# Mutating an antibody Fv against a DUF1801 protein

The target was a DUF1801 domain-containing protein from Bacteroidota.

Target sequence: MKKVYSIEEYIEINSHFSDALTTLRSLINSTELEETIKWSMPTYCLNGKNVLGLGAFKNHCCIWFHQGVF

Starting Fv, numbered sequentially along each chain: VH: QVQLQESGPGLVAPSQSLSITCTVSGFSIYRSFINWVRQPPGKGLEWLGMIFIGDYTQYNSALKSRLSISKDNSKSQVFLKMNSLHTDDTARYYCARFKDTEADYWGQGTTVTVSS VL: DIVLTQSPASLSASVGETVTITCRASGNIDKDVAWYQQKQGKSPQLLVYYASTLADGVPSRFSGSGSGTQYSLKINSLQPDDFGSYYCQHSDDTPATFGGGTKLEIK

The predicted pose of the binder on its target:
Amino acid sequence: MKKVYSIEEYIEINSHFSDALTTLRSLINSTELEETIKWSMPTYCLNGKNVLGLGAFKNHCCIWFHQGVF
Amino acid sequence: QVQLQESGPGLVAPSQSLSITCTVSGFSIYRSFINWVRQPPGKGLEWLGMIFIGDYTQYNSALKSRLSISKDNSKSQVFLKMNSLHTDDTARYYCARFKDTEADYWGQGTTVTVSS
Amino acid sequence: DIVLTQSPASLSASVGETVTITCRASGNIDKDVAWYQQKQGKSPQLLVYYASTLADGVPSRFSGSGSGTQYSLKINSLQPDDFGSYYCQHSDDTPATFGGGTKLEIK
């Protein structure tokens, strides 16, 4: 996978899921989580700790939670 | 109990390919970040790549053209393949689970020697 | 890419002494650093994450600190079992970048 440095770039290279990714991004951004890029994937943090990620995969996109958040 | 165990060929000739299997128990690899790290004799740790949900992969940019990571969730196995081996690929190869940004569990490692 | 520089590369100390190992990042890493201990012939073991949080089961004589580009691992009251190599690690765009390591030899 190509290295990605912004959420906008991530959505562009996953253009097949552009609408879904934009909708999910908007939903996450209604929270207090801080948006960043880690591991070339949209990553959302609280107090410097990863909480969740947003990703597009072969046949779907999803939000996943980092282990230790629950 | 969380366990990771690497299994590999031991000795491989230069220009051939390396295949290592990481067999996991005590957790699901479906949503886990499984990373591969190697350590040449007497040297430090070098990250090789990782695999995550949906077969999402990332690779060390210096090695990317020679690396492939895959998994079989139903068998709890993660696979590392490295092509076009050189003698400086001789190392101990580890698989590790990352909980967040840190590796909380490591396999015991398997030594691969690349020699004529 | 972030580069981690560990110092010293090797260190000798006596049982009961206190030692400090440093890890310097080429850019601000906002406390996203972990420390590992690797005993001779064994796998690495997590000691500290997020700069200063001790992993489960790690003795309190280990402590991590730092901010920005400079981080440290301190070992109080060295025990014979503490010899081995120590690595810092950062995760950012690259899931794992390791420092070059510090070999700790107990006299």
């Amino acid at each position: 996978m190509k290295k990605v440095y912004s959420i906008e770039e991530y959505i562009e290279i996953n253009s097949h899921f552009s609408d879904a990714l934009t909708t999910l991004r908007s939903l996450i951004n209604s929270t207090e989580l801080e948006e960043t890029i880690k591991w070339s994937m949209p990553t959302y943090c609280l107090n410097g700790k990863n909480v969740l990620g947003l990703g597009a995969f072969k046949n779907h996109c999803c939000i996943w939670f980092h282990q230790g958040v629950f | 109990q969380v366990q990771l165990q690497e299994s590999g060929p031991g000795l491989v000739a230069p220009s051939q390919s390396l295949s290592i299997t990481c067999t996991v128990s005590g957790f699901s690899i479906y949503r886990s970040f499984i990373n591969w790290v190697r350590q040449p004799p007497g040297k430090g740790l070098e990250w090789l790549g990782m695999i995550f949900i949906g077969d999402y992969t990332q690779y060390n940019s210096a090695l990317k053209s020679r690396l492939s990571i895959s998994k079989d969730n139903s068998k709890s196995q993660v696979f590392l393949k490295m092509n076009s081996l050189h003698t400086d690929d001789t190392a101990r190869y580890y698989c590790a689970r990352f909980k967040d940004t840190e590796a909380d569990y490591w396999g015991q490692g398997t030594t691969v020697t690349v020699s004529s | 890419d972030i580069v981690l520089t560990q110092s010293p590369a090797s260190l000798s100390a006596s049982v009961g002494e206190t030692v400090t190992i440093t890890c310097r990042a080429s850019g601000n890493i906002d406390k996203d650093v972990a420390w590992y201990q690797q005993k001779q012939g064994k796998s690495p073991q997590l000691l500290v994450y997020y700069a200063s949080t001790l992993a489960d089961g790690v003795p309190s004589r280990f402590s991590g600190s730092g901010s920005g580009t400079q981080y440290s691992l301190k070992i109080n009251s060295l025990q014979p079992d503490d010899f081995g190599s120590y690595y810092c690690q950062h995760s950012d765009d690259t899931p794992a970048t390791f420092g070059g390591g510090t070999k700790l030899e107990i006299k």

All structures and outcomes here were computed, with no assay behind them.

## 1. Light-chain Y50T and D92F

Light-chain Y50T in CDR-L2, with D92F in CDR-L3, had essentially no effect on predicted binding. Neither this mutant nor the starting Fv could be placed reliably on the target, so contacts offered no explanation. The starting Fv remained the working design.

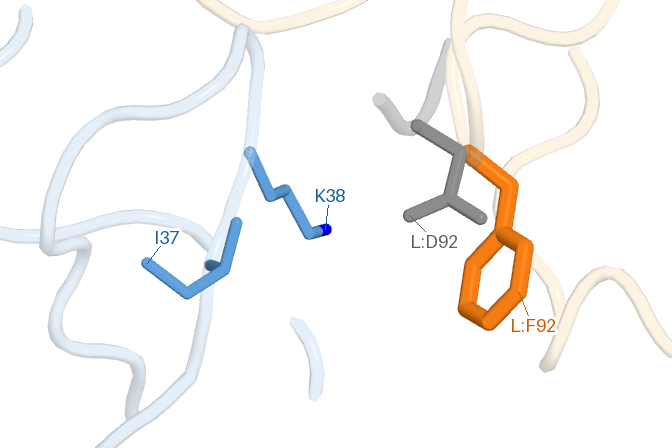
Light-chain D92F near target Ile37 and Lys38, with the old side chain gray, the new one orange and target residues blue. Throughout, dashed lines are the polar contacts of just the one model drawn; the text goes by what most predictions agree on, which may be fewer bonds.

## 2. Heavy-chain I53M and G54Y

The heavy-chain I53M/G54Y mutant's predicted affinity rose above that of the working design. A credible binding mode emerged, with CDR-H2 Tyr54 resting against target Phe57 and His60, and Met53 grazing target Phe57, Cys62 and Trp64. A ring in place of glycine plausibly helped cover this aromatic patch, though neither mutation was tested alone. Both were carried forward.

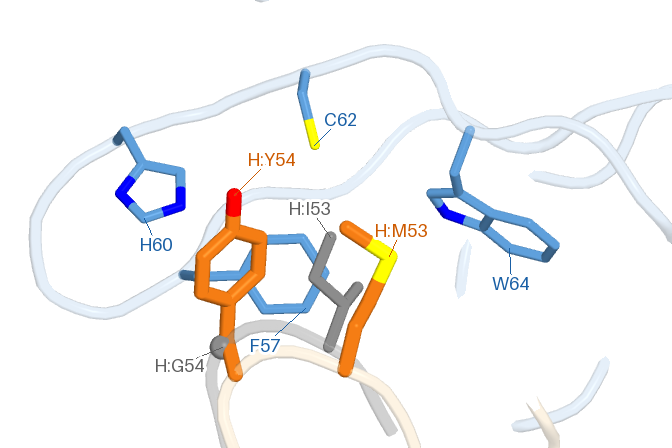
Heavy-chain I53M and G54Y beside target Phe57, His60, Cys62 and Trp64.

## 3. Heavy-chain F52Y, light-chain D32N and D93S

Following heavy-chain F52Y with light-chain D32N and D93S, predicted affinity decreased relative to the working design. Heavy-chain Phe52 had lain against target Met41 and Trp64. Light-chain Asp32 had formed a salt bridge with target Lys38, while Asp93 skimmed target Lys3, Trp39 and their neighbors. The mutant's placement was uncertain, but removing negative charge near lysines may have hurt. It was discarded.

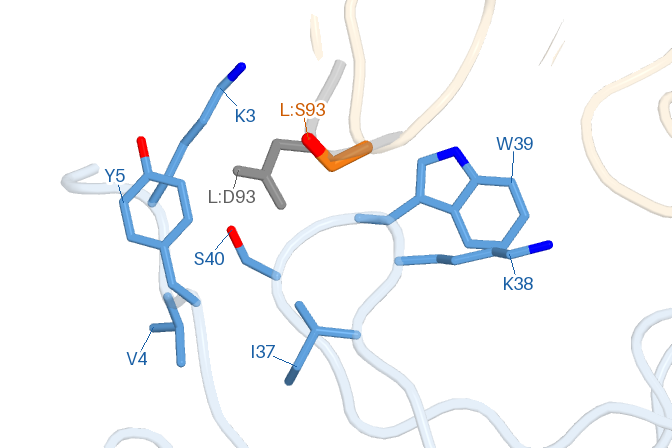
Light-chain D93S near target Lys3, Tyr5, Lys38 and Trp39.

## 4. Heavy-chain Y56K, light-chain S91D

Heavy-chain Y56K with light-chain S91D weakened predicted binding. Heavy-chain Tyr56 had touched target Met1, Met41 and Phe57 and hydrogen-bonded to the backbone of target Trp39, a residue that light-chain Ser91 also bonded to. Charges may have been unwelcome beside these largely nonpolar groups, although the mutant gave no dependable geometry. Neither mutation was kept.

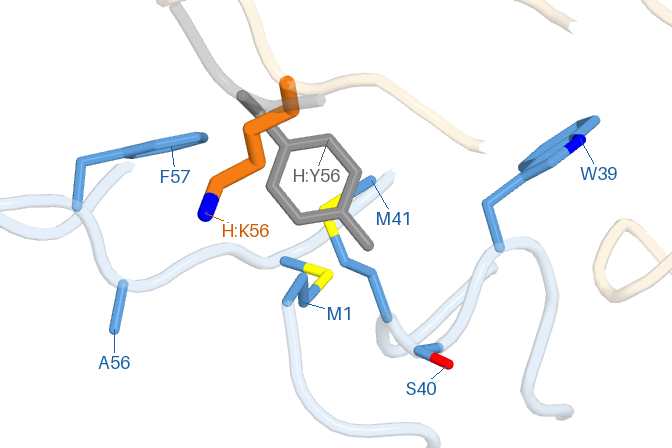
Heavy-chain Y56K near target Met1, Trp39, Met41 and Phe57.

## 5. Heavy-chain Q58F, light-chain K31L and T53D

The mutant combining heavy-chain Q58F with light-chain K31L and T53D surpassed the working design in predicted affinity. In CDR-H2, Phe58 traded glutamine's hydrogen bonds with target Trp39 and Ser40 for packing against target Met1 and Trp39. In CDR-L2, Asp53 formed a salt bridge to target Lys49, where threonine had made no lasting contact. Light-chain Tyr50 also engaged target Lys49 and Asn50, while light-chain position 31 stayed disengaged.

These gains apparently outweighed losses elsewhere, including heavy-chain Phe33's contacts with target Trp39 and His66. All three mutations were adopted.

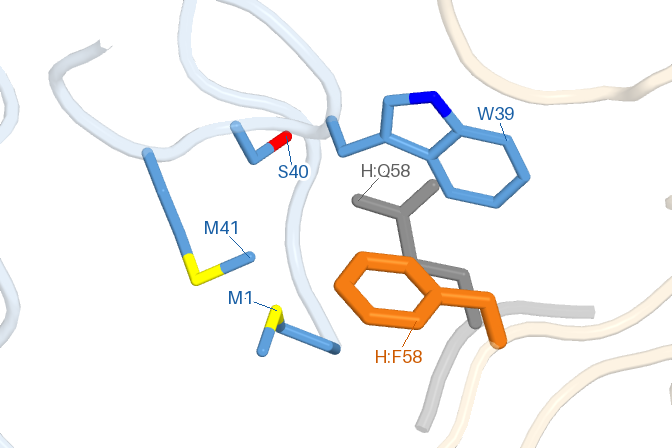
Heavy-chain Q58F beside target Met1, Trp39, Ser40 and Met41.

## 6. Heavy-chain F52M, light-chain T94I

After heavy-chain F52M and light-chain T94I, computed affinity fell below the working design's. Heavy-chain Met52 still reached target Trp64 but lost phenylalanine's contact with target Met41. Light-chain Ile94 met target Trp39 just as threonine had. A flexible side chain may have filled the ring's space less well. The mutant was dropped.

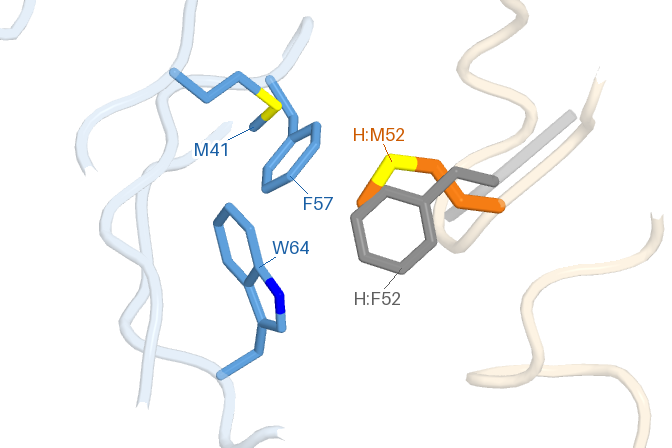
Heavy-chain F52M near target Met41, Phe57 and Trp64.

## 7. Heavy-chain F98L, light-chain A96F

Heavy-chain F98L with light-chain A96F greatly improved predicted binding. In CDR-H3, Leu98 reached target Trp39, which phenylalanine had not steadily touched. In CDR-L3, Phe96 offered that tryptophan a whole ring in place of a methyl group. Heavy-chain Phe33 returned to target Trp39 as heavy-chain Trp47 withdrew, and light-chain Thr94 gained a backbone hydrogen bond to target Lys3.

A snugger hydrophobic pocket around the tryptophan was the likely benefit. The pair entered the working design.

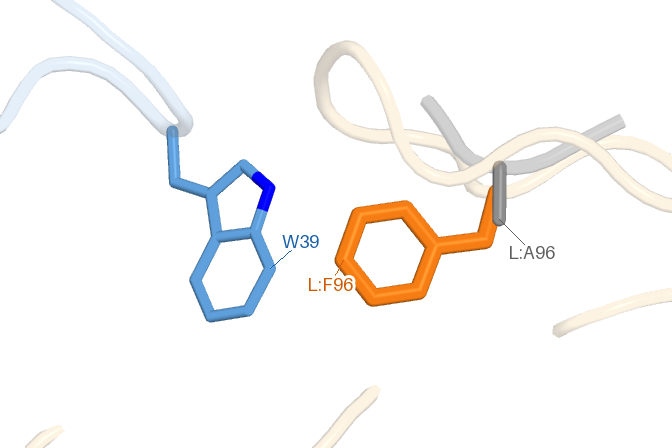
Light-chain A96F beside target Trp39.

## 8. Heavy-chain M50L, light-chain D93L

The heavy-chain M50L, light-chain D93L mutant's predicted affinity sank far below the working design's. Heavy-chain Met50 had pressed against target Trp39. Light-chain Asp93 had paired with target Lys3 and hydrogen-bonded to that tryptophan's backbone, neither of which a leucine side chain can do. Branching at heavy-chain position 50 may also have disturbed the pocket, but the mutant could not be positioned reliably. It was set aside.

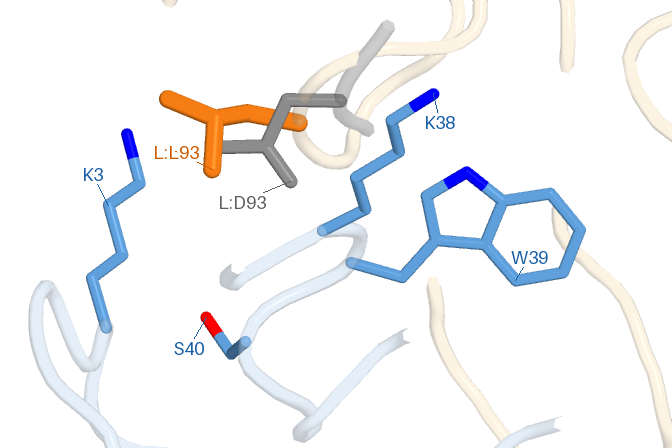
Light-chain D93L near target Lys3, Lys38, Trp39 and Ser40.

## 9. Heavy-chain F52M, light-chain D92Y

With heavy-chain F52M and light-chain D92Y, predicted affinity decreased from the working design's level. Heavy-chain Met52 kept target Trp64 but let go of target Phe57, again covering less than phenylalanine. Light-chain Tyr92 leaned on target Lys38, which aspartate had only brushed, but this apparently did not compensate. The working design stood.

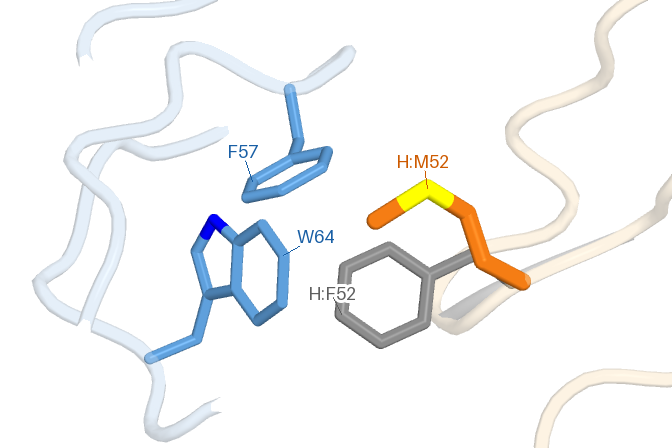
Heavy-chain F52M beside target Phe57 and Trp64.

## 10. Heavy-chain F33L, light-chain T94I

Heavy-chain F33L with light-chain T94I sharply weakened predicted binding. Phe33 in CDR-H1 had spanned target Trp39 and Trp64, whereas leucine reached only Trp39. Light-chain Ile94 touched target Trp39 but lost the backbone bond to target Lys3, and neighboring Asp93 lost its bond to the target Trp39 backbone. Either the smaller side chain or the disturbed CDR-L3 could have been responsible. Neither mutation was retained.

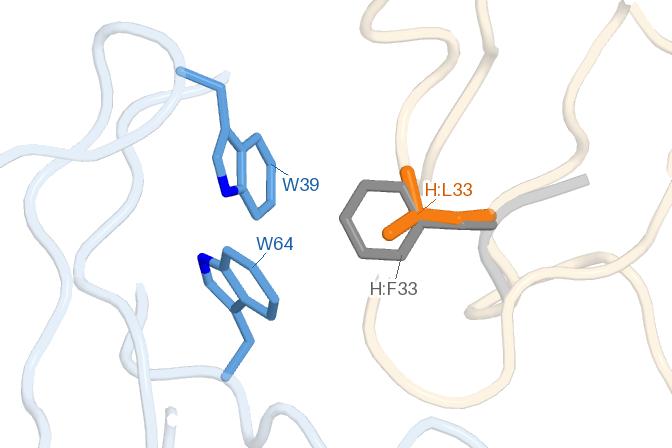
Heavy-chain F33L beside target Trp39 and Trp64.

## 11. Heavy-chain Y56R, light-chain D53T

The heavy-chain Y56R, light-chain D53T mutant fell well short of the working design in modelled affinity. Heavy-chain Arg56 preserved tyrosine's contacts with target Met1 and Phe57 and added a hydrogen bond to the target Ala56 backbone. Light-chain Thr53, however, gave up the salt bridge to target Lys49. That was the clearest loss, though a charge at heavy-chain position 56 may also have cost something. The mutant was discarded.

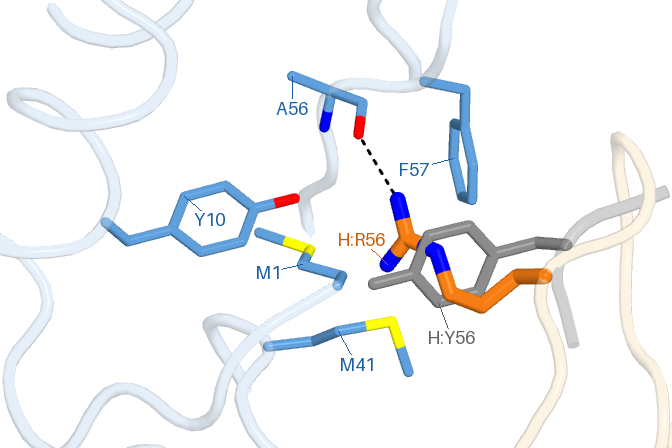
Heavy-chain Y56R near target Met1, Met41, Ala56 and Phe57.

## 12. Light-chain D30N and D32E

Following light-chain D30N and D32E in CDR-L1, predicted affinity dropped steeply against the working design. Glu32 kept the salt bridge to target Lys38, and Asn30 lost only a glancing contact with target Gly48. Heavy-chain Phe52 left target Phe57, while heavy-chain hydrogen bonds to target His60 and Gln67 appeared. The longer glutamate might have shifted the Fv, but the contacts did not explain so large a drop. Both mutations were dropped.

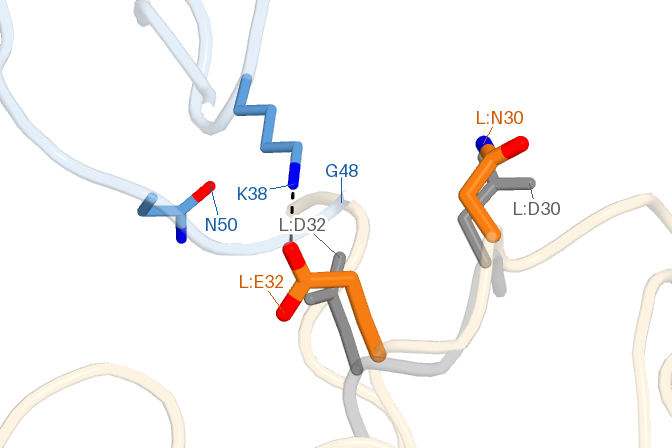
Light-chain D30N and D32E near target Lys38, Gly48 and Asn50.

## 13. Heavy-chain Y54I and D100K

Heavy-chain Y54I with D100K greatly weakened predicted binding and left the binding mode unresolved. The mutations removed the ring that had covered target Phe57 and His60 and reversed the charge of the CDR-H3 aspartate that had hydrogen-bonded to target His66. Either could have dislodged the Fv, and neither was kept.

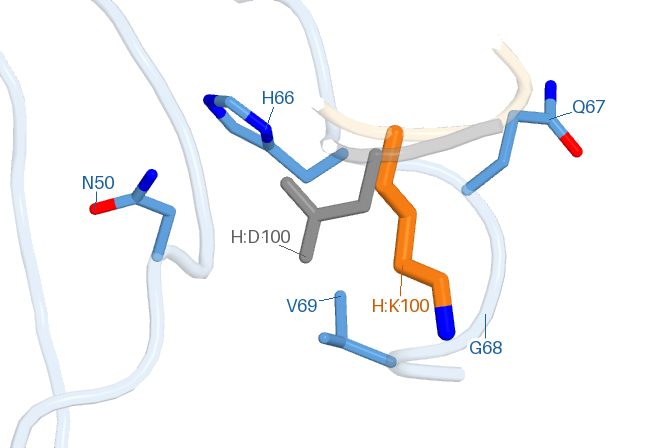
Heavy-chain D100K near target Asn50, His66, Gln67 and Gly68.

## 14. Heavy-chain F52W, light-chain D93N

The heavy-chain F52W, light-chain D93N mutant's predicted affinity slipped below the working design's. Heavy-chain Trp52 added target Met41 to its contacts with target Phe57 and Trp64. Light-chain Asn93 preserved the bond to the target Trp39 backbone but lost the salt bridge to target Lys3, which paired with light-chain Asp1 instead. Charge at position 93 may have mattered, or the larger ring may have fitted poorly. The working design was unchanged.

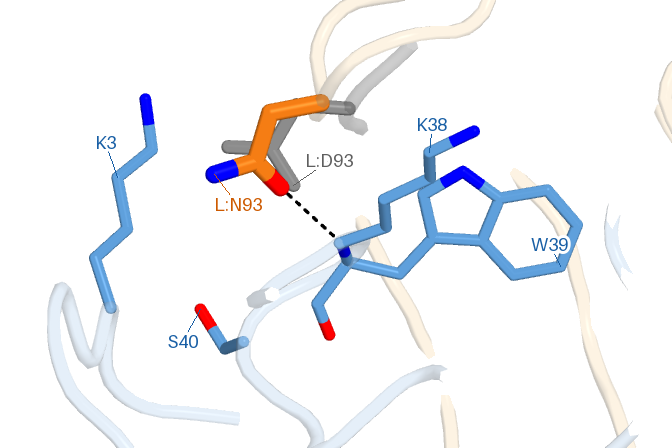
Light-chain D93N near target Lys3, Lys38, Trp39 and Ser40.

## 15. Light-chain D32N, S91L and F96N

After light-chain D32N, S91L and F96N, computed affinity lay far below the working design's. Asn32 lost the salt bridge to target Lys38, and Asn96 no longer held target Trp39. Leu91 kept its hydrogen bond to that tryptophan, since it came from the binder's backbone. The missing charge and ring were the likeliest causes. The mutant was set aside.

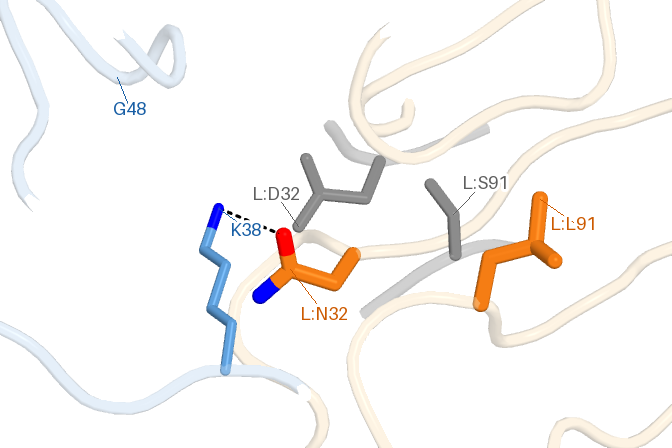
Light-chain D32N and S91L near target Lys38 and Gly48.

## 16. Heavy-chain E102R, light-chain D30G

Heavy-chain E102R with light-chain D30G improved predicted binding. Arg102 in CDR-H3 only grazed target Gln67, where glutamate had made no steady contact, and light-chain Gly30 lost aspartate's faint touch on target Gly48. Elsewhere, light-chain Leu31 settled against target Gly48, heavy-chain Met53 against target Trp64, and heavy-chain Asp100 bonded to target Asn50. The benefit therefore seemed indirect, perhaps from loops adjusting. Both mutations were kept.

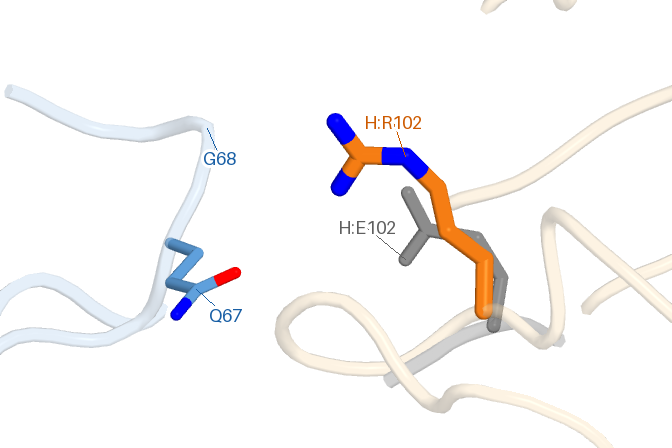
Heavy-chain E102R near target Gln67 and Gly68.

## What the predictions favored

Mutant 16 was the best overall, with a confidently modelled interface and far stronger predicted binding than the starting Fv. It carried heavy-chain I53M, G54Y, Q58F, F98L and E102R, and light-chain D30G, K31L, T53D and A96F.

Final sequence: VH: QVQLQESGPGLVAPSQSLSITCTVSGFSIYRSFINWVRQPPGKGLEWLGMIFMYDYTFYNSALKSRLSISKDNSKSQVFLKMNSLHTDDTARYYCARLKDTRADYWGQGTTVTVSS VL: DIVLTQSPASLSASVGETVTITCRASGNIGLDVAWYQQKQGKSPQLLVYYASDLADGVPSRFSGSGSGTQYSLKINSLQPDDFGSYYCQHSDDTPFTFGGGTKLEIK

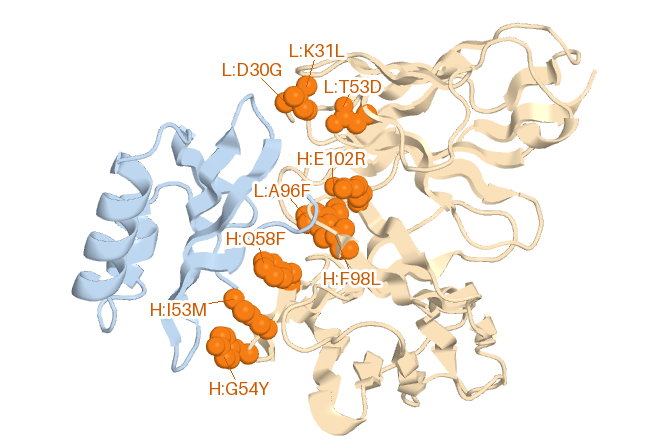
The final complex, with the target pale blue, the binder pale orange and side chains that differ from the start as orange spheres.

Mutations always came in groups, so preferences at single positions were inferred. The predictions favored enclosing target Trp39 with hydrophobic side chains, namely heavy-chain Phe33 and Met50 and light-chain Phe96, supported by hydrogen bonds from light-chain Ser91 and Asp93. The target's Met41, Phe57, His60 and Trp64 patch suited a largely aromatic CDR-H2: Phe52, Met53, Tyr54, Tyr56 and Phe58.

The target's lysines favored light-chain aspartates, pairing Lys3 with Asp93, Lys38 with Asp32 and Lys49 with Asp53. Target Asn50 took hydrogen bonds from light-chain Tyr50 and heavy-chain Asp100, the latter also holding target His66.

The predictions argued against neutralizing those light-chain aspartates, lengthening light-chain Asp32, putting positive charge at heavy-chain positions 56 or 100, or giving up the rings at heavy-chain positions 33 and 54 and light-chain position 96. Every mutant that replaced heavy-chain Phe52 or light-chain Thr94 also fared worse, so both were best left in place.